Scientist: The target is the molybdopterin synthase subunit MoaD from Cytophaga: MKVHVFAALKDVMPAALELNATDIRTIRELKETLLLTYPDAVTLLNACRFSSEKEILPLEKEITDYENIFVIPPSSGG

The starting antibody Fv, with VH and VL each numbered sequentially, is: VH: EVQLVQSGAEVKKPGESLRISCKGSGYKFTYDYIEWVRQMPGKGLEWMGDIHPDFRFITYSPSFQGHVTISADKSISTAYLQWSSLKASDTAMYYCARPDSENYVYFAYWGQGTLVTVSS VL: DIVMTQTPLSLPVTPGEPASISCKSSQSLLVLKLGDKYITWYLQKPGQSPQLLIYWVSKRESGVPDRFSGSGSGTDFTLKISRVEAEDVGVYYCQNVFVNPLTFGQGTKLEIK

Predicted complex (target, then binder):
């Protein structure tokens, strides 16, 4: 599963990363993994939404079949 | 096959505007960033910034923020780098690059470069 | 900003001999729990665009000969060429791909003696 981040998140974590999906079944679990892995990103990540190519995904969404997840910041900035 | 084809060389005067382009073809253009890199004559590589064409998120290196504009038109698979007022110090080779979407490698493919010459 | 410092900046090598290029980052690129290392190596041959050689410290890009290898961890990274060939001439760059700005090393110019 490839995770893409944007904007100010790129100052504190890689813009794209590959995560093993065996331990990450939901968006909530993905978010928790990112929070533990990138402590400098905690404030920003807590303000982000998570998306597929098509739609915003709720925390309970099961994502084991997703190839790409996009971490969307609260405002569109450069 | 993935290709990045950049617009042709430019010769400009200080104060003129310019937009150069990077057209992607091959696999799915909209999933990945397009990166811009400057190489001044006889110098090394400098990351300028990037854009995600589908989500339209733009990031600039602090050294380039406010000096250039990065944009894209995803309908024609093209990213742009633009100056409103060129300076002689903008004389350089400009590359676009993109990741390998399958292996998540950021700068896997490079355009051929666009030489921009700014002189009086 | 992460500063990438390459040594040497100029590397004359006799064909068939080994070459080694060091790249040192101003901060650790090691990602705990994931084990990922966010450094990439490129070759820019004379008159050409840069081309990807090594990603994630040690993984060769498709089509890159076995004589190229990468290693390192934390802040210290190395690109090695076991037997330099004439087509290996050019400038080698390392790059931080961990966090913005995605800084390059100064480059190492490899030349045949």
């Amino acid at each position: 599963m490839k995770v893409h981040v944007f904007a100010a998140l790129k100052d504190v974590m890689p813009a794209a990363l590959e995560l093993n999906a065996t331990d990450i079944r939901t968006i909530r679990e993905l978010k928790e993994t990112l929070l533990l892995t990138y402590p400098d990103a905690v404030t920003l990540l807590n303000a982000c939404r998570f998306s597929s190519e098509k739609e915003i995904l709720p925390l309970e969404k099961e994502i084991t079949d997703y190839e790409n997840i996009f971490v969307i910041p609260p405002s569109s900035g450069g | 096959e993935v290709q990045l084809v950049q617009s042709g060389a430019e010769v400009k005067k200080p104060g003129e505007s310019l937009r150069i382009s990077c057209k992607g073809s091959g696999y799915k253009f909209t999933y990945d960033y397009i990166e811009w890199v400057r190489q001044m004559p006889g110098k090394g590589l400098e990351w300028m910034g990037d854009i995600h064409p589908d989500f339209r998120f733009i990031t600039y290196s602090p050294s380039f923020q406010g000096h250039v504009t990065i944009s894209a038109d995803k309908s024609i698979s093209t990213a742009y780098l633009q100056w409103s007022s060129l300076k002689a110090s903008d004389t350089a080779m400009y590359y676009c690059a993109r990741p390998d979407s399958e292996n998540y490698v950021y700068f896997a493919y490079w355009g051929q470069g666009t030489l921009v010459t700014v002189s009086s | 900003d992460i500063v990438m410092t390459q040594t040497p900046l100029s590397l004359p090598v006799t064909p068939g001999e080994p070459a080694s290029i060091s790249c040192k980052s101003s901060q650790s690129l090691l990602v705990l729990k994931l084990g990922d290392k966010y450094i990439t190596w490129y070759l820019q041959k004379p008159g050409q665009s840069p081309q990807l050689l090594i990603y994630w410290v040690s993984k060769r890009e498709s089509g890159v000969p076995d004589r190229f290898s990468g290693s390192g961890s934390g802040t210290d990274f190395t690109l090695k060429i076991s037997r330099v060939e004439a087509e290996d001439v050019g400038v080698y760059y390392c790059q931080n791909v961990f966090v913005n700005p995605l800084t390059f090393g100064q480059g190492t110019k490899l030349e045949i003696k």

None of these binders has been made or tested, so all structures and binding effects are predictions.

Could you assess whether VH Phe55Tyr, VH Ser101Asn and VL Tyr38Met make this a better or a worse binder?

Colleague: A worse binder, by prediction, so the starting design remains the baseline. There, VH Phe55 rests against the target's Phe6, Phe70 and Ile72, VH Ser101 makes a backbone hydrogen bond to target Lys2, and VL Tyr38 lies against target Pro14. The variant has no reliable placement, so its contacts are unknown. Adding a hydroxyl to a hydrophobic patch or removing a ring beside proline could be costly, but the effects can't be separated.

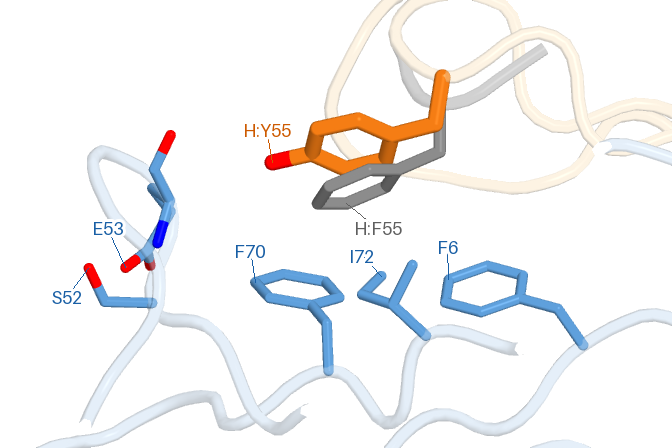
VH Phe55Tyr, overlaid on the earlier pose near target Phe6, Phe70 and Ile72, with the old side chain gray, the new one orange and target residues blue. These views use one predicted model apiece and draw its polar contacts as dashes; the text follows the consensus of the predictions, so the two can differ.

Scientist: Is the variant with VH His52Phe and VL Leu32Thr worse at binding than the baseline?

Colleague: No, it's predicted to be better, and it becomes the baseline. In CDR-H2, His52 contacts target Phe6, whereas Phe52 also reaches the target's His4 and Phe70. VL Leu32 only grazes target Thr37, and its replacement has no consistent contact. Elsewhere, VH Thr59 settles against target Lys10, and VL Tyr38 gains a hydrogen bond to the target's own Tyr38. A nonpolar ring plausibly suits that aromatic patch better than histidine, though the VL mutation may contribute too.

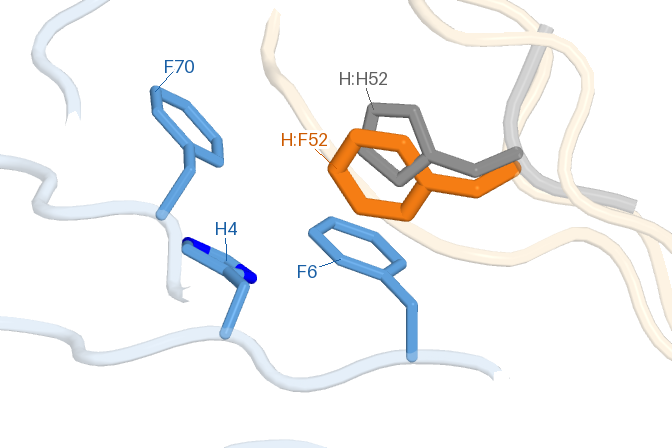
VH His52Phe with target His4, Phe6 and Phe70.

Scientist: What is the net effect on binding of VL Phe98Leu with VL Asn100Arg?

Colleague: A large predicted loss. In the baseline's CDR-L3, Phe98 sits against the target's Pro14 and Tyr38, while Asn100 lies alongside target Lys10, their backbones hydrogen-bonded. The variant yields no trustworthy complex. Leucine offers less flat surface, and arginine would bring positive charge near a lysine, so either could be responsible.

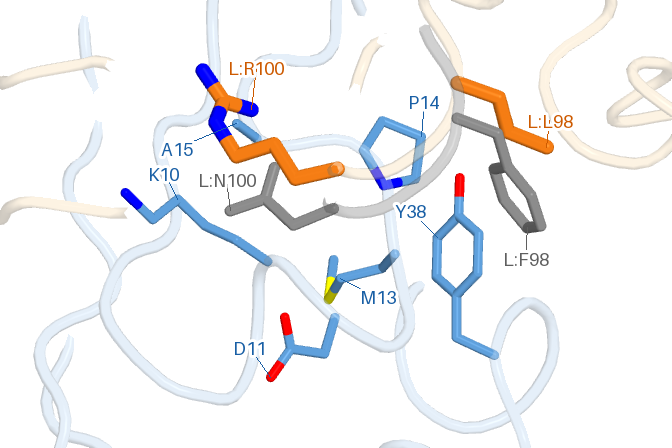
VL Asn100Arg and Phe98Leu near target Lys10, Asp11, Pro14 and Tyr38.

Scientist: Do VH Phe57Trp, VH Ser101Trp and VL Leu34His reduce affinity for the target?

Colleague: Yes, predicted affinity falls sharply. The baseline has VH Phe57 against target Phe6 and Pro73, the VH Ser101 backbone bonded to target Lys2, and VL Leu34 against target Thr37. The tryptophans may be too bulky, and histidine makes a nonpolar contact more polar, but without a dependable bound structure these remain guesses.

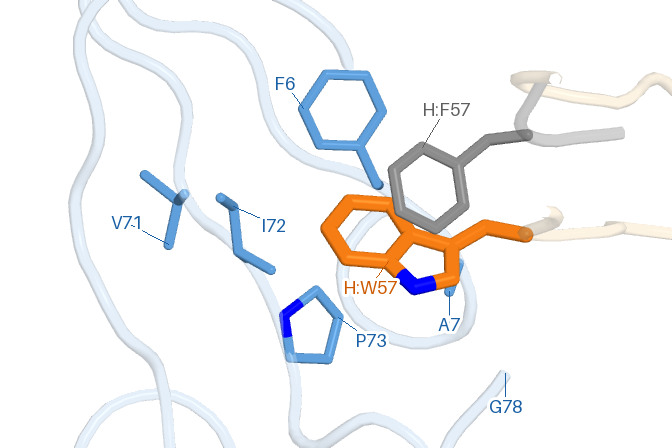
VH Phe57Trp near target Phe6, Ala7, Ile72 and Pro73.

Scientist: Does VH Asp54Phe with VL Val31Asp impair binding?

Colleague: Yes, modelled binding is impaired. VH position 54 makes no lasting contact with either side chain. VL Val31 leans on target Tyr38, but the variant docks differently, with VL Asp31 just brushing target Thr43. Because the whole binder shifts, the loss can't be assigned to either mutation.

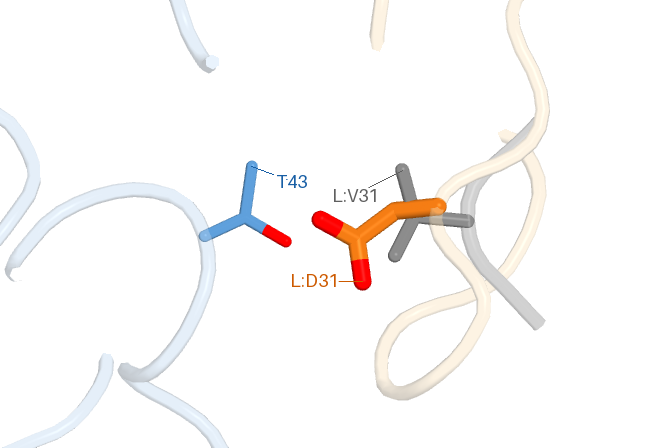
VL Val31Asp near target Thr43, with the old binder overlaid on the new pose.

Scientist: Would VH Phe52Tyr and VL Asn100His give a better or a worse binder?

Colleague: A far worse one in the prediction, with no credible binding arrangement. VH Phe52 nestles among the target's His4, Phe6 and Phe70, where an added hydroxyl might lack room or a partner. A histidine ring at VL 100 might also disturb the backbone hydrogen bond that asparagine makes with target Lys10.

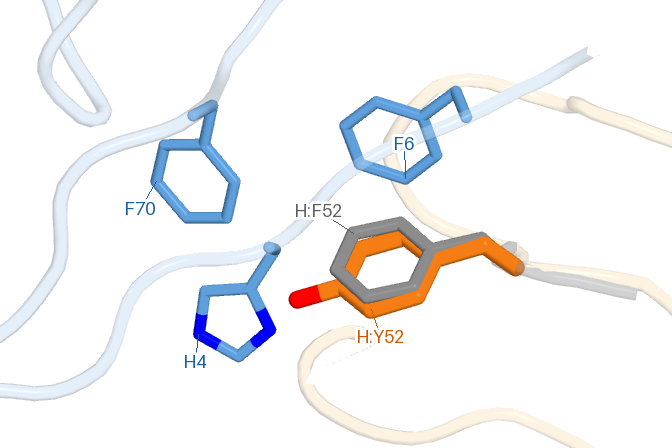
VH Phe52Tyr with target His4, Phe6 and Phe70.

Scientist: Does the variant with VH Asp32Ser, Tyr33Leu and Phe52Tyr bind less well than the baseline?

Colleague: Yes, it's computed to be much worse. VH Asp32 hardly reaches target Lys2, but VH Tyr33 hydrogen-bonds to the target's Val5 backbone and contacts its Phe6, Lys10 and Ala15. Leucine supplies neither that hydroxyl nor that ring. Phe52Tyr again alters the ring facing the aromatic patch, which makes it suspect, though it isn't isolated. The new contacts are too uncertain to describe.

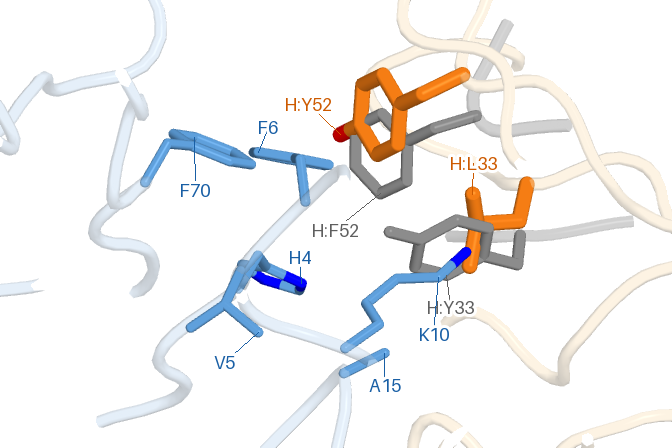
VH Phe52Tyr and Tyr33Leu with target His4, Val5, Phe6, Lys10, Ala15 and Phe70.

Scientist: What is the net effect of adding VH Phe52Leu, Phe57Leu and Thr59Ile to the baseline?

Colleague: A steep loss in predicted binding. Both phenylalanines touch target Phe6, and VH Thr59 hydrogen-bonds to target Lys10. The variant can't be placed with confidence, but it gives up both rings and the threonine hydroxyl. That suggests hydrophobicity alone isn't enough in CDR-H2.

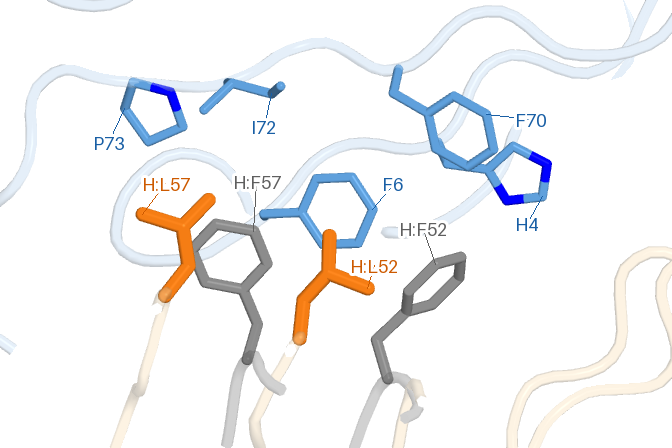
VH Phe57Leu and Phe52Leu with target His4, Phe6, Phe70, Ile72 and Pro73.

Scientist: Does VH Ser101Asn with VL Phe98Ile lower affinity?

Colleague: Yes, expected affinity drops greatly, and no reliable complex emerges. Branched isoleucine may fit the target's Pro14 and Tyr38 less well than the flat ring of VL Phe98. VH Ser101 bonds to target Lys2 through its backbone, which asparagine could also do, so that contact doesn't itself explain a loss.

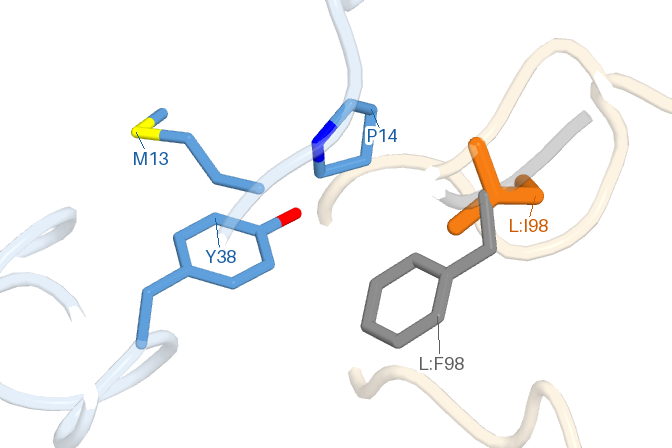
VL Phe98Ile with target Met13, Pro14 and Tyr38.

Scientist: Do VH Tyr31Leu, VL Val31Asp and VL Ile39Leu impair binding?

Colleague: No, they improve predicted binding, and all three enter the baseline. VH Leu31 keeps the tyrosine's contact with target Glu53 but loses target Phe70. VL Asp31 stays against target Tyr38 and adds a hydrogen bond that valine's side chain can't make. VL position 39 has no steady contact before or after.

Nearby, VL Thr32 gains a hydrogen bond to the target's Thr37 backbone and VL Lys33 meets target Leu19, while VL Leu34 leaves target Thr37 and VL Tyr38 loses its bond to target Tyr38. VH Phe57 also picks up target Ile72. Val31Asp fares worse alongside VH Asp54Phe, so its value may depend on its partners.

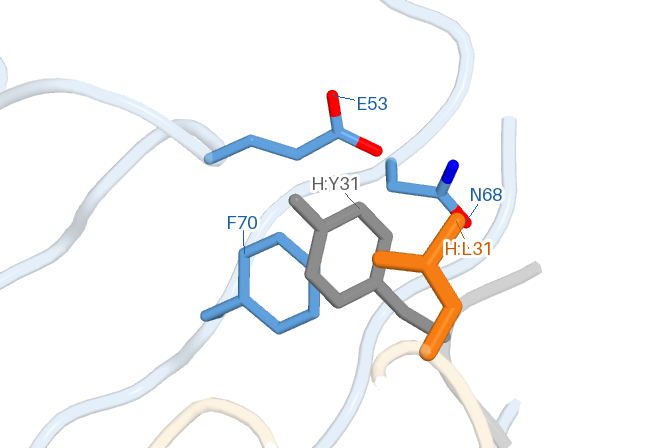
VH Tyr31Leu with target Glu53, Asn68 and Phe70.

Scientist: Can you assess whether VH Tyr33Lys and VL Leu34Trp make the binder better or worse?

Colleague: Worse, according to the prediction. VH Lys33 loses the tyrosine's hydrogen bond to target Val5 and its packing, and puts a positive charge close to target Lys10. VL Trp34 keeps contact with target Leu17 and adds target Leu19, but VL Lys33 moves from the target's Leu19 and Thr33 to its Thr37, and VL Thr32 loses its hydrogen bond. Charge repulsion is a plausible cause, though the rearranged CDR-L1 contacts may matter too.

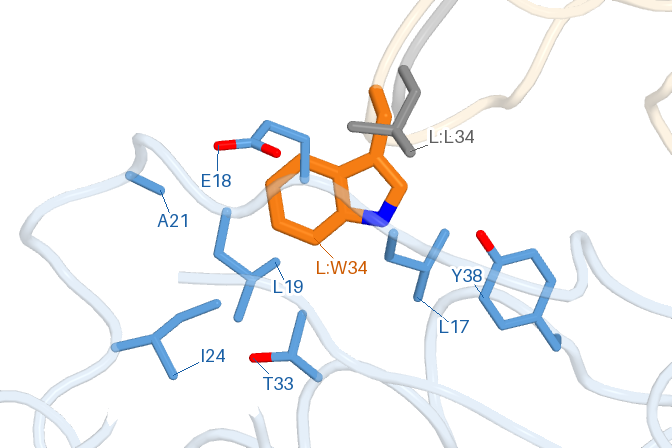
VL Leu34Trp near target Leu17, Leu19, Thr33 and Tyr38.

Scientist: Is the variant with VH Phe57Asp and VL Lys33Leu worse at binding than the baseline?

Colleague: No, it's modelled as better, and both mutations carry forward. VH Phe57 touches the target's Phe6, Ile72, Pro73 and Ser76. Aspartate keeps only Phe6 of those, but adds a hydrogen bond to the target's Ala7 backbone and a salt bridge to its Lys10. VH Tyr33 switches from packing against that lysine to hydrogen-bonding with it. VL Leu33 rests on target Thr37 instead of target Leu19 and Thr33. Better pairing of the Lys10 charge probably outweighs the lost packing, although the leucine may share the credit.

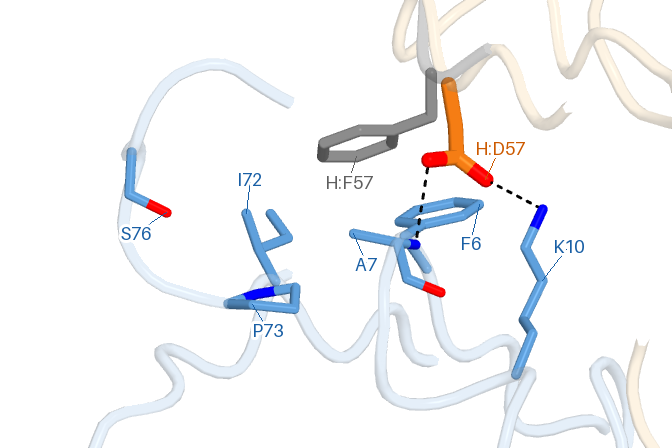
VH Phe57Asp with target Phe6, Ala7, Lys10, Ile72, Pro73 and Ser76.

Scientist: What is the net effect on binding of VH Asn103Gly and VL Val99Arg?

Colleague: A predicted net loss. VL Arg99 retains valine's contacts with the target's Asp11, Val12 and Met13, and adds a hydrogen bond to the Val12 backbone. VH Gly103 skims target Lys2, whereas asparagine has no stable contact. VH Asp32 gains a salt bridge to that lysine, and VL Tyr38 bonds to the target's Ala16 backbone. However, VH Ser101 loses its bond to target Lys2, and VH Tyr104 leaves it for target Glu18. Those losses, or glycine's flexibility, may outweigh the gains.

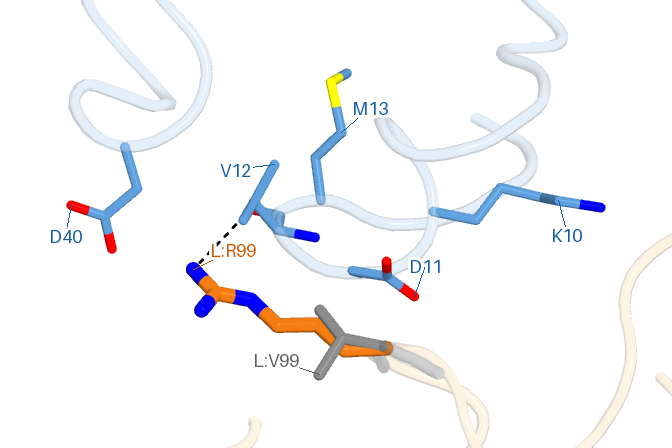
VL Val99Arg with target Lys10, Asp11, Val12, Met13 and Asp40.

Scientist: Do VH Asn103Gly, VH Val105Asn and VL Phe98Ala reduce affinity?

Colleague: Yes, they reduce computed affinity. Unlike valine, VH Asn105 contacts target Ala16 and hydrogen-bonds to its backbone, and VH Tyr104 gains target Glu18. But VL Ala98 only grazes the target's Met13 and Pro14, where phenylalanine sits against the proline. VH Gly103 again skims target Lys2, and the VH Ser101 bond again disappears, hinting that glycine unsettles CDR-H3. The missing ring could also contribute.

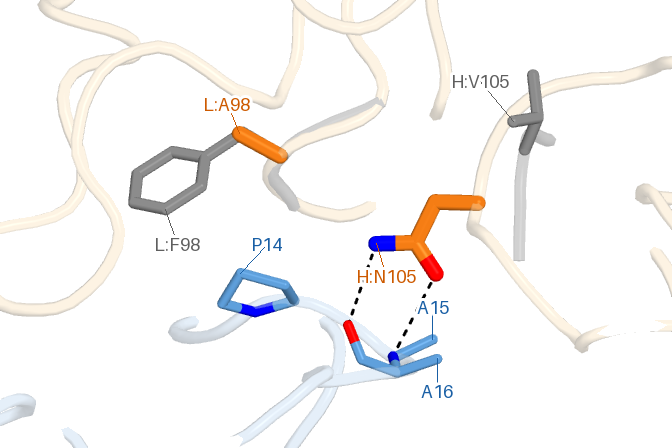
VH Val105Asn and VL Phe98Ala near target Pro14, Ala15 and Ala16, with the old binder overlaid on the new pose.

Scientist: Does VH Asp32Glu with VL Val99Arg impair binding?

Colleague: Yes, predicted binding is impaired. VH Glu32 forms a salt bridge with target Lys2, where the shorter aspartate has no regular contact. VL Arg99 keeps valine's contacts, bonds to the target's Val12 backbone and forms a salt bridge with its Asp40. These contacts don't explain the loss. Possibly the new pairs fail to repay the cost of shedding water and immobilizing long side chains.

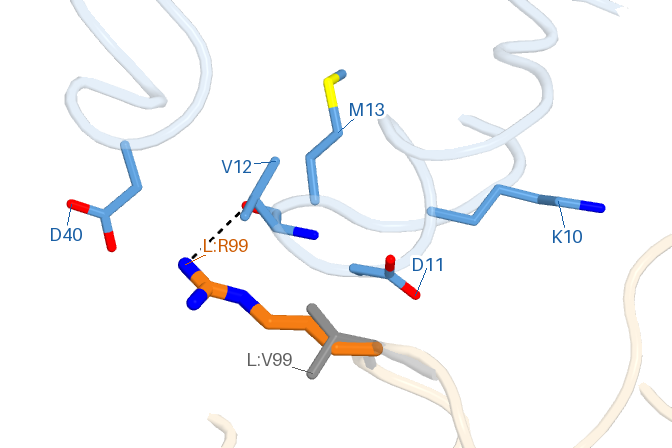
VL Val99Arg with target Lys10, Asp11, Val12, Met13 and Asp40.

Scientist: Which design is best overall?

Colleague: The one carrying VH Tyr31Leu, His52Phe and Phe57Asp with VL Val31Asp, Leu32Thr, Lys33Leu and Ile39Leu. It's predicted to bind far better than the start, and its interface is modelled with confidence.

Its sequence is: VH: EVQLVQSGAEVKKPGESLRISCKGSGYKFTLDYIEWVRQMPGKGLEWMGDIFPDFRDITYSPSFQGHVTISADKSISTAYLQWSSLKASDTAMYYCARPDSENYVYFAYWGQGTLVTVSS VL: DIVMTQTPLSLPVTPGEPASISCKSSQSLLDTLLGDKYLTWYLQKPGQSPQLLIYWVSKRESGVPDRFSGSGSGTDFTLKISRVEAEDVGVYYCQNVFVNPLTFGQGTKLEIK

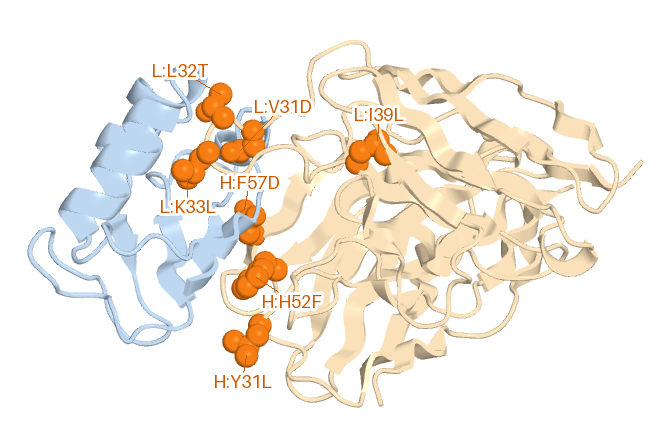
The final complex, with the target pale blue, the binder pale orange and side chains that differ from the start as orange spheres.

Scientist: What does this target want from a binder?

Colleague: The predictions favor acidic and hydrogen-bonding partners around target Lys10: aspartates at VH 50 and 57, the hydroxyls of VH Tyr33 and Thr59, and the backbone of VL Asn100. Beside them, they favor phenylalanines at VH 52 and 55, covering the target's His4, Phe6, Phe70 and Ile72.

They also favor the rings of VL Tyr38 and Phe98 on target Pro14, and compact VL Val99 against target Asp11 to Met13. In the preferred CDR-L1, Asp31 bonds to target Tyr38, and Leu33 and Leu34 meet the target's Thr37 and Leu17. VH Ser101 and Tyr104 hold target Lys2.

They disfavor positive charge near target Lys10, tyrosine at VH 52 or 55, larger residues at VH 101 or VL 100, glycine at VH 103, losing the ring at VL 98, and arginine at VL 99. Each caution is an inference from combined mutations. Extra hydrogen bonds and salt bridges don't by themselves ensure better predicted binding.